Designing a minibinder against a hemerythrin-like protein

The target was a hemerythrin-like domain-containing protein from Sphaerotilus.

Target sequence: MTQIQNDVVASPLAPIDLMVAPFQALDECHRQIAQALDRLGHFIEHLDDHGVDEQSRRHAGELVEFFTRTARAHHADEERLVFPDLLVSEDVHLVQQVRRLQQDHGWLEEDWIELSPQLDAISQGYSWYDIDALRHGAAIFTALYQDHIDLEESLVYPEARRRMAERPDVGQGRAQAQMRRQSGN

Starting binder sequence: MKKRKERREELKEKAEEFLEYLRERMKALAEAIKNGDPDGPEDLINALRMLVFALRLRRRYLARN

The two are predicted to dock like this:
């Protein structure tokens, strides 16, 4: 795979700047969520095979941190940078779907609150878990998240990109102004 | 459209399977608590949290007809 630095100045040591390449940063977060969902499945299989060991403790903690903080921050970024311009559309169907996605963020975050206590306990070394409940819950959570991301990428992101291209001073001008002030050098 | 309807039906099936599992699990935990299992109360709390998750999923499906 050739390097991606030609389009955006980013390195493995720094996150993609949301103000400079907003959709590239959002797509990267979706890849991270997909990877975390895959790790959740592997974590459950490892837990079933080996119980609570150092790997189980570490991976449970990483998953709790990711879905509690990083995934929530991604939802907030979409609600600040993507959804508002779409919610003022005259396309009633688009507005309805964006409102559904806003509701999904709340529901996914609530669902994680119920799923995560057993993982949090494992991260602290406790064996207070039900492997079958975790397997059922993780499968459902994964399916819900995948459906959510699919809708964002198939309907919402393409339209958001189109609108930004048609009205660059609303989205790109704000990002460019922010970048000029910060990089004034 | 057809894929989205199939996913919706699969999620309904997963929710009903999970609810049935949790029903049987909570019966077993009630017996364990009755028999003095020291982990029984915490296990039941975790099962109740998972029940909230499963019931919310069922409710949300009905709201998204």
């Amino acid at each position: 795979m050739t390097q991606i630095q030609n389009d955006v100045v980013a390195s493995p040591l720094a996150p993609i700047d949301l103000m400079v390449a907003p959709f590239q940063a959002l797509d990267e977060c979706h890849r991270q969520i997909a990877q975390a969902l895959d790790r959740l499945g592997h974590f459950i299989e490892h837990l079933d095979d080996h119980g609570v060991d150092e790997q189980s403790r570490r991976h449970a903690g990483e998953l709790v941190e990711f879905f509690t903080r990083t995934a929530r921050a991604h939802h907030a970024d979409e609600e600040r940078l993507v959804f508002p311009d779409l919610l003022v559309s005259e396309d009633v169907h688009l507005v309805q779907q964006v409102r559904r996605l806003q509701q999904d963020h709340g529901w996914l975050e609530e669902d994680w609150i119920e799923l995560s206590p057993q993982l949090d306990a494992i991260s602290q070394g406790y064996s207070w878990y039900d492997i079958d409940a975790l397997r059922h819950g993780a499968a459902i959570f994964t399916a819900l998240y995948q459906d959510h991301i699919d809708l964002e990428e198939s309907l919402v992101y393409p339209e958001a990109r189109r609108r930004m291209a048609e009205r660059p001073d609303v989205g790109q001008g704000r990002a460019q102004a922010q970048m000029r002030r910060q990089s004034g050098n | 459209m057809k894929k989205r309807k199939e996913r919706r039906e699969e999620l309904k099936e997963k929710a009903e399977e999970f609810l049935e599992y949790l029903r049987e699990r909570m019966k077993a935990l009630a017996e364990a608590i009755k028999n003095g299992d020291p982990d029984g109360p915490e296990d039941l709390i975790n099962a109740l949290r998972m029940l909230v998750f499963a019931l919310r999923l069922r409710r949300r499906y009905l709201a998204r007809n």

All structures and outcomes described here were predicted by computation, and none was measured in an experiment.

Mutant 1. The binder substitutions F18Y, in helix 1, and V52F, in helix 2, were computed to be strongly unfavorable. In the starting design, F18 lay across the target's A133, H136, G137 and I140, and V52 rested against the target's E114. The mutant could not be placed reliably on the target, so there were no new contacts to inspect. A hydroxyl on a largely nonpolar patch or a bulky ring at position 52 could have been responsible. The starting design remained the parent sequence.

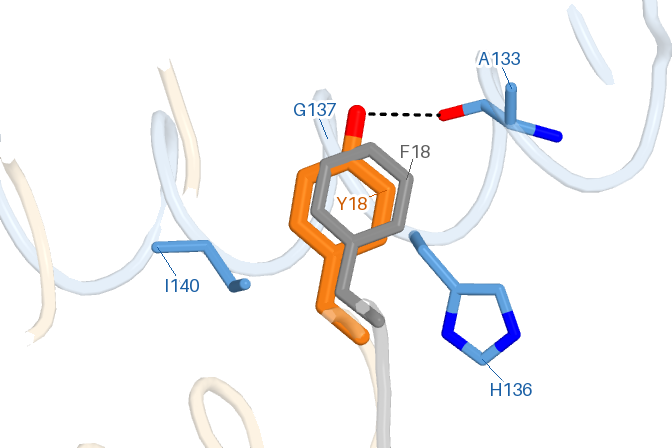
The binder's F18Y, with the old side chain in gray, the new one in orange, and target residues A133, H136, G137 and I140 in blue. Each close-up shows one of several predicted models, with close polar atoms joined by dashes; the text goes by what most predictions agree on, which may be fewer bonds.

Mutant 2. With F53L and R56M, both in helix 2, predicted binding was greatly reduced. The F53 ring had reached from the target's D111 and E114 across to G137, I140 and F141, whereas the shorter leucine kept only D111 and E114. Methionine at 56 gave up the arginine's salt bridge to the target's E114 and merely grazed the acidic surface there. Lost packing and lost charge pairing may both have contributed, and neither substitution was kept.

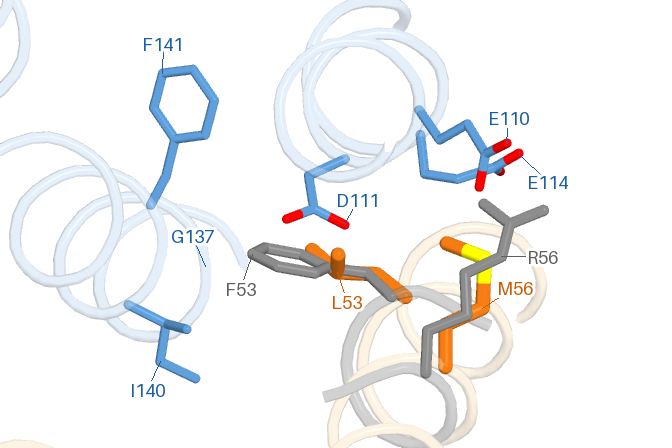
F53L and R56M in the binder, shown with target residues E110, D111, E114, G137, I140 and F141.

Mutant 3. K14A in helix 1 and M50F in helix 2 reduced predicted binding. Alanine still touched the target's I140, as the lysine had. Phenylalanine kept the methionine's contacts with the target's L115 and A133 and added Q118 and L134. The contacts did not explain the decline, and show that touching more of the target need not mean a better fit. The parent sequence stood.

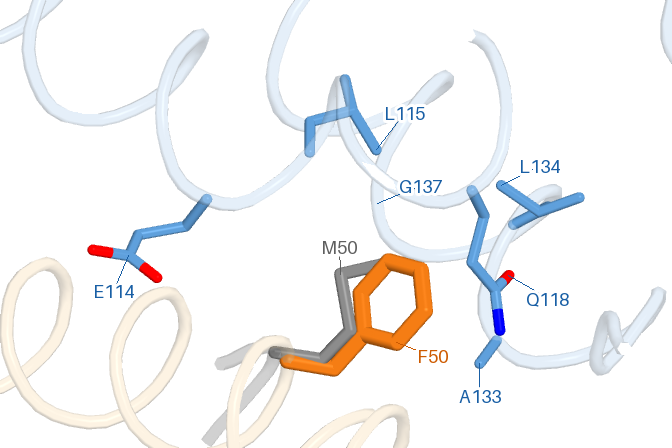
The binder's M50F among target residues L115, Q118, A133 and L134.

Mutant 4. D43P and F53Y, both in helix 2, were computed to be favorable. The aspartate had only brushed the target's W128, while proline settled against it, as proline rings often do with aromatic side chains. Tyrosine at 53 stayed against the target's D111, E114 and G137, and exchanged packing with I140 and F141 for hydrogen bonds to the backbone of G137 and F141. The binder's N46 also gained a hydrogen bond to the target's Q118. Backbone partners for the new hydroxyl and better cover for the tryptophan were both plausible sources of the gain. This mutant became the parent sequence.

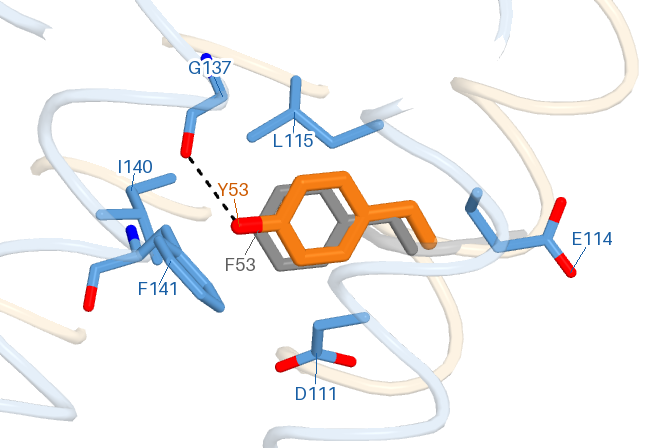
F53Y in the binder, with target residues D111, E114, G137, I140 and F141.

Mutant 5. Predicted binding fell sharply with E10R in helix 1 and L57Q in helix 2. Position 10 made no lasting contact with the target as either residue. Glutamine at 57 retained the leucine's contact with the target's I140 and added a hydrogen bond to D111. Farther away, the binder's N46 lost its hydrogen bond to the target's Q118 and its packing with W128, but other contacts were gained, and the size of the drop had no clear structural explanation. The pair was dropped.

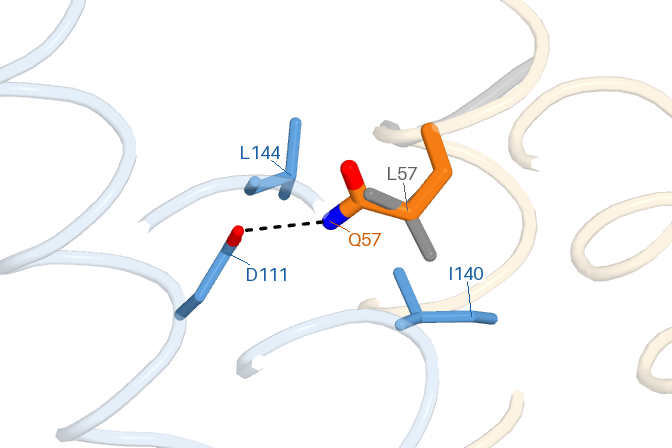
The binder's L57Q beside target residues D111, I140 and L144.

Mutant 6. K14L with L57Q left predicted binding essentially unchanged. Leucine at 14 touched the target's A139 as well as I140, and Q57 again hydrogen bonded to the target's D111. Against these and other gains, the binder's R7 lost its salt bridge to the target's D147, and its F18 and M50 each lost some packing. The changes may have canceled out, and the parent sequence was retained.

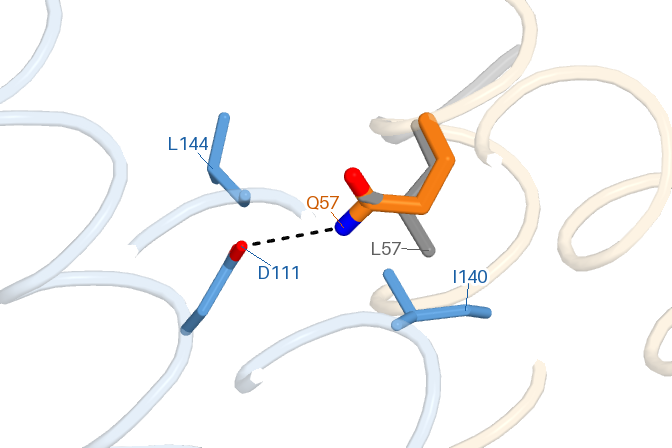
L57Q in binder helix 2, with the target's D111, I140 and L144.

Mutant 7. E17A, in helix 1, combined with L57Q was computed to be about neutral. Both glutamate and alanine at 17 only skimmed the target's H136, which suggested a peripheral position. Q57 once more bonded to the target's D111 while resting on I140. That hydrogen bond was thus reproducible in the models, but it did not guarantee an improvement, and this mutant was not adopted.

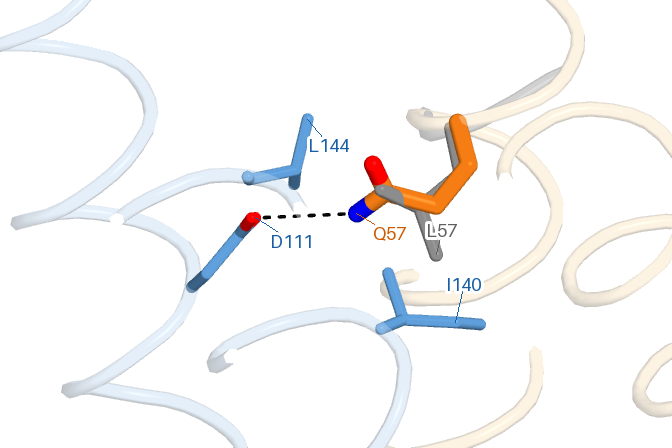
Target residues D111, I140 and L144 around the binder's L57Q.

Mutant 8. With E10R and E17A together, predicted binding was about the same as for the parent sequence, which was kept. Position 10 still had no stable partner, and position 17 remained at the fringe of the target's H136. Since E10R was tolerated here and L57Q in mutants 6 and 7, the large loss in mutant 5 could not readily be assigned to either alone.

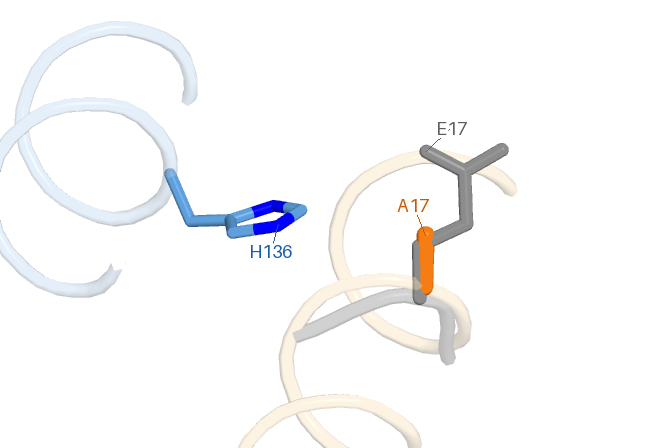
The binder's E17A near target residue H136.

Mutant 9. A15I in helix 1 and N65D at the binder's C-terminus made no appreciable difference to predicted binding. Alanine had scarcely reached the target's I140, and the larger isoleucine made a proper nonpolar contact with it. Residue 65 formed no persistent contact before or after. The binder's Y53 picked up the target's L115 but lost its hydrogen bond to the F141 backbone, which may have offset the added packing. Neither substitution was carried forward from this mutant.

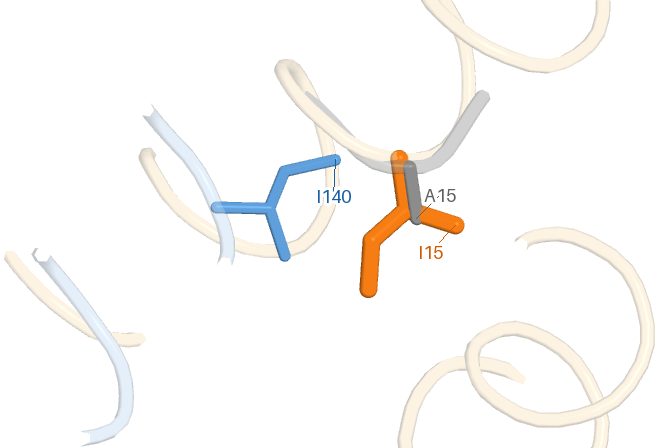
A15I in the binder, next to the target's I140.

Mutant 10. F18M and Y53R were computed to be highly unfavorable. In the parent sequence, these aromatic residues approached the surface around the target's G137 from different binder helices. No dependable bound structure emerged for the mutant. Arginine at 53 would bring a charge into a partly nonpolar site that had suited a ring, a likely cost, although the effect of F18M could not be separated. Both were discarded.

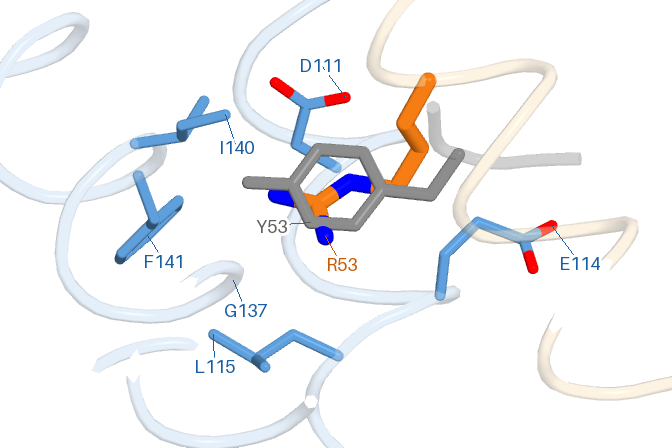
The binder's Y53R with target residues D111, E114, L115, G137, I140 and F141.

Mutant 11. With A15I and L57Q, predicted binding was improved. I15 closed onto the target's I140, which alanine had hardly touched, and Q57 kept the leucine's contact with I140 while hydrogen bonding to D111. Glutamine suits such a boundary, offering methylene groups to a nonpolar neighbor and an amide to a carboxylate. The binder's Y53 gained contact with the target's L115 and, unlike in mutant 9, kept its bond to the F141 backbone. Neither substitution had brought a gain with other partners, so the benefit seemed to depend on the combination. Both joined P43 and Y53 in the parent sequence.

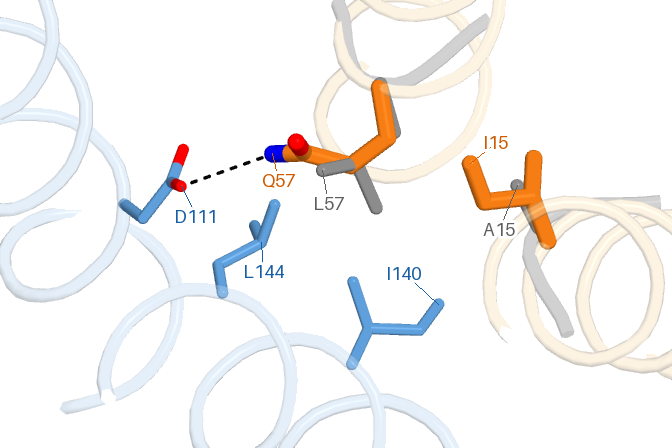
L57Q and A15I in the binder, with target residues D111, I140 and L144.

Mutant 12. K14R and E17Q, both in helix 1, were computed to be roughly neutral. Arginine kept the positive charge and touched the target's I140 in addition to A139, while the binder's Y53 lost its contact with I140. Glutamine at 17 was as marginal to the target's H136 as glutamate had been. These conservative changes appeared only to redistribute packing, and the parent sequence stayed as it was.

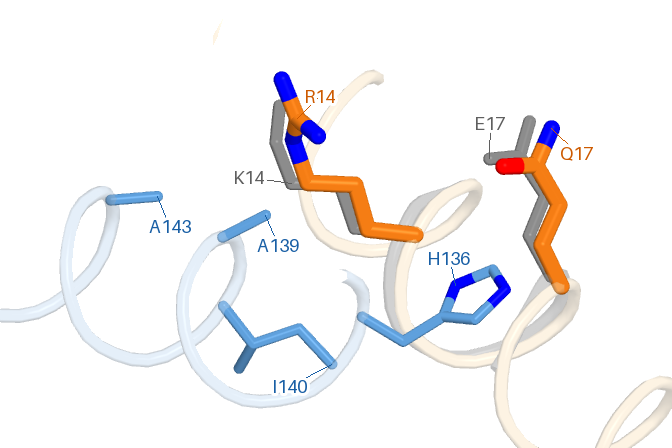
The binder's K14R and E17Q alongside target residues H136, A139, I140 and A143.

Mutant 13. F18Q with Y53R greatly reduced predicted binding. Glutamine at 18 held on to the target's H136 and I140 but lost A133 and G137. Arginine at 53 formed a salt bridge with the target's D111, yet gave up the tyrosine's backbone hydrogen bonds and its contacts with L115, G137 and I140. The binder shifted, its E42 leaving the target's W128 and its N46 leaving Q118. New charge pairing apparently could not make up for the lost packing and hydrogen bonds, and the mutant was rejected.

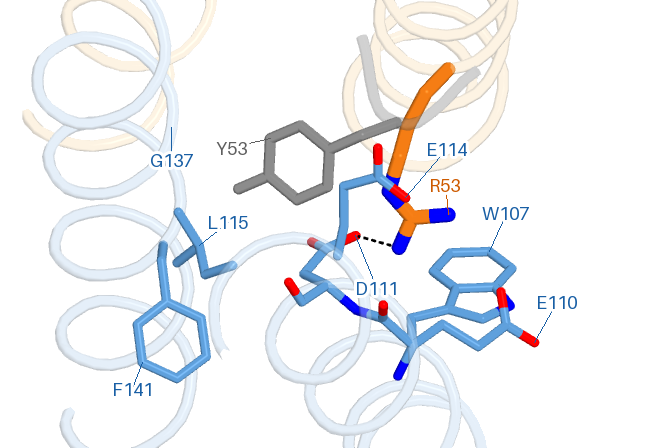
Y53R in the binder, shown with the target's W107, E110, D111, E114, L115, G137 and F141.

Mutant 14. E42Y and R60P, toward opposite ends of helix 2, were computed to be very unfavorable. E42 had leaned on the target's W128, and R60 had lain against W107 while forming salt bridges with the target's E110 and D111. The mutant's position on the target was too uncertain to interpret. Proline cannot supply those salt bridges and tends to disrupt a helix beyond its first turn, so R60P was the likelier cause, though E42Y was not cleared. Neither was kept.

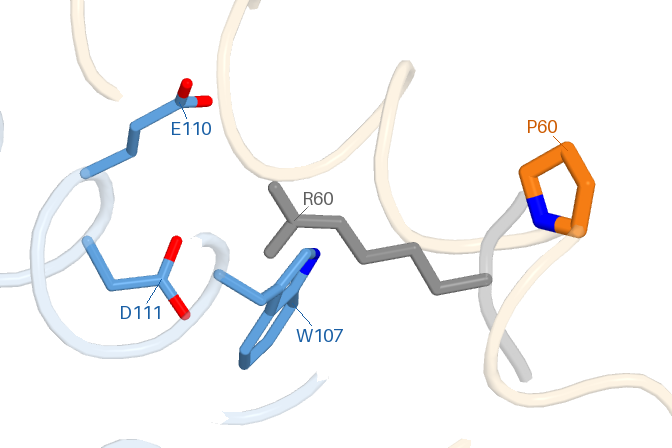
The binder's R60P opposite target residues W107, E110 and D111.

Mutant 15. Predicted binding was again much reduced with Y21H in helix 1 and R60E in helix 2. Y21 had hydrogen bonded to the target's D130 and spread over D132, A133 and H136, a span that the smaller histidine might not cover. Glutamate at 60 would face the target's E110 and D111 with a like charge. Both explanations were inferences from the parent sequence, which was retained, because the mutant gave no trustworthy complex.

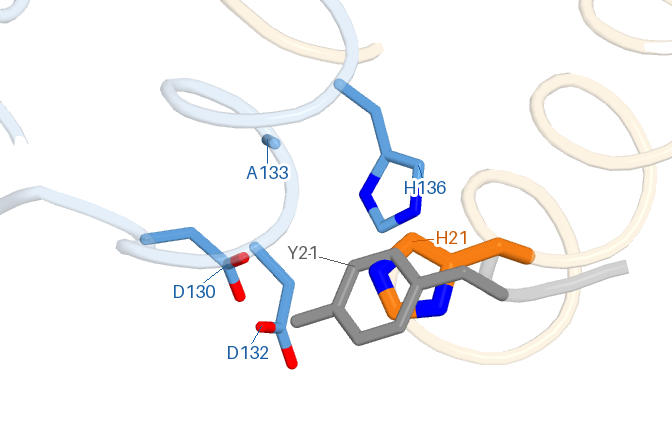
Y21H in the binder, with target residues D130, D132, A133 and H136.

Mutant 16. F18V and P43L left predicted binding about unchanged. Valine kept the target's H136 and I140 but no longer reached A133 or G137. Leucine at 43 maintained the contact with the target's W128 and extended it to Y129. An aromatic ring at 18 was therefore dispensable in this setting, either because a smaller nonpolar side chain sufficed or because L43 compensated. The parent sequence kept F18 and P43.

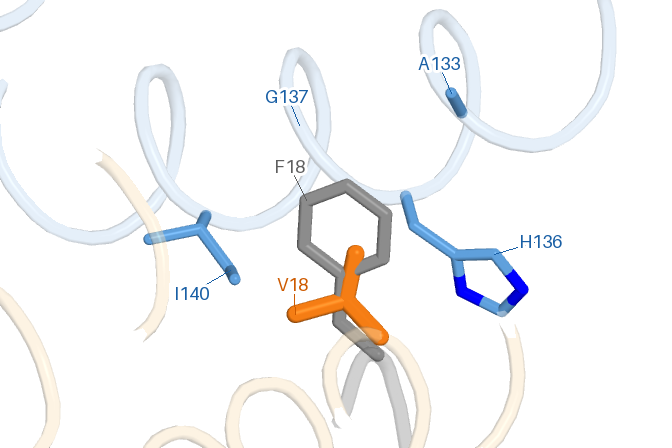
The binder's F18V beside target residues A133, H136, G137 and I140.

Mutant 17. R49V and R60Y, both in helix 2, were computed to be strongly unfavorable. R49 had formed a salt bridge with the target's E114 and lain along P117, while R60 had paired with the target's E110 and D111. The prediction did not settle on a credible binding mode. Removing both positive charges from opposite this acidic stretch was a reasonable explanation, and the parent sequence kept its arginines.

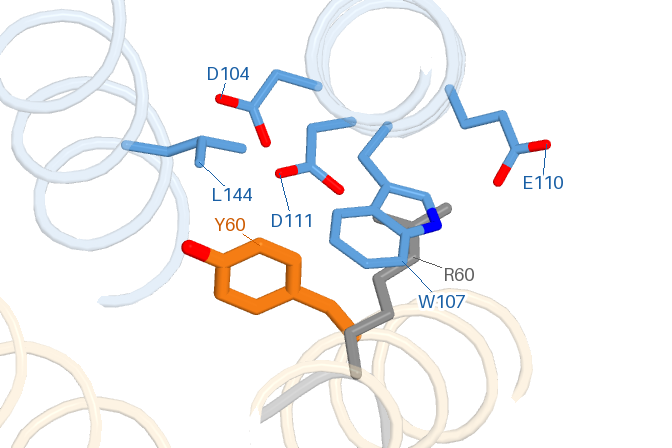
R60Y in the binder, with the target's D104, W107, E110, D111 and L144.

Mutant 18. With R60H and R64N, near the end of helix 2, predicted binding dropped steeply. R64 had formed a salt bridge with the target's D104, hydrogen bonded to Q103 and the R100 backbone, and shared the target's W107 with the binder's R60. Neither replacement held a steady contact, and the binder adopted a different placement. Histidine and asparagine probably lacked both the reach and the charge to secure this end of the helix, and they were not retained.

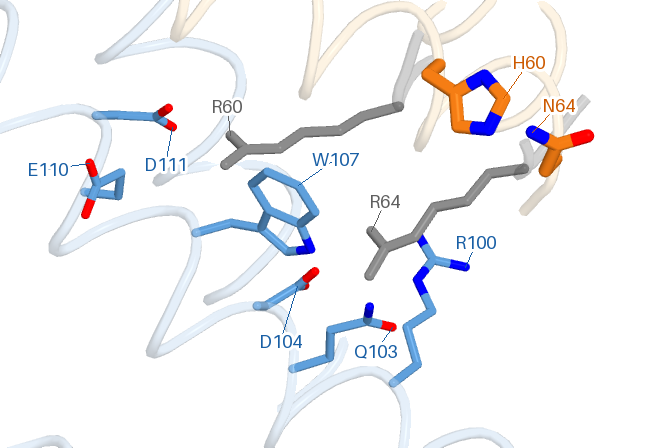
The binder's R64N and R60H with target residues R100, Q103, D104, W107, E110 and D111.

The best design overall was mutant 11, which carried A15I, D43P, F53Y and L57Q. Its predicted binding was greatly improved over the starting design, and its interface was modeled with confidence.

Final binder sequence: MKKRKERREELKEKIEEFLEYLRERMKALAEAIKNGDPDGPEPLINALRMLVYALRQRRRYLARN

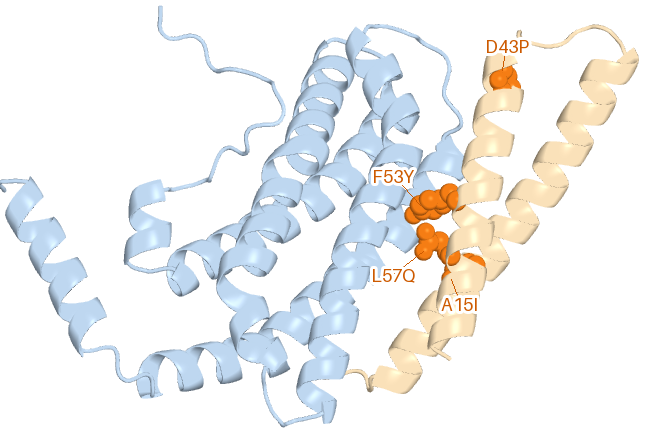
The whole final complex, with the target in pale blue, the binder in pale orange, and the side chains that differ from the start as orange spheres.

For this target, the predictions favored a binder that covered the nonpolar surface around the target's G137 and I140 and met the neighboring acidic helix with positive charge. At the center, they favored an aromatic residue at binder position 53, with tyrosine able to hydrogen bond to the target backbone. Around it, the best design placed nonpolar I15 and F18 against the target's I140, with valine tolerated at 18 alongside L43, and used Q57 to span the target's I140 and D111. Binder arginines at 49, 60 and 64 paired with the target's E114, E110, D111 and D104. At the other end of the site, the binder's Y21 bonded to the target's D130, and proline or leucine at binder position 43 covered the target's W128. Binder positions 10, 17 and 65 made little or no contact.

The predictions disfavored every mutant that replaced the binder's R60 or removed the ring at 53, as well as those that put tyrosine or glutamine at 18. Because substitutions always came in pairs, these preferences are inferences, firmest where they recurred with different partners. On that evidence, the predictions most clearly favored keeping an aromatic ring at binder position 53 and an arginine at position 60.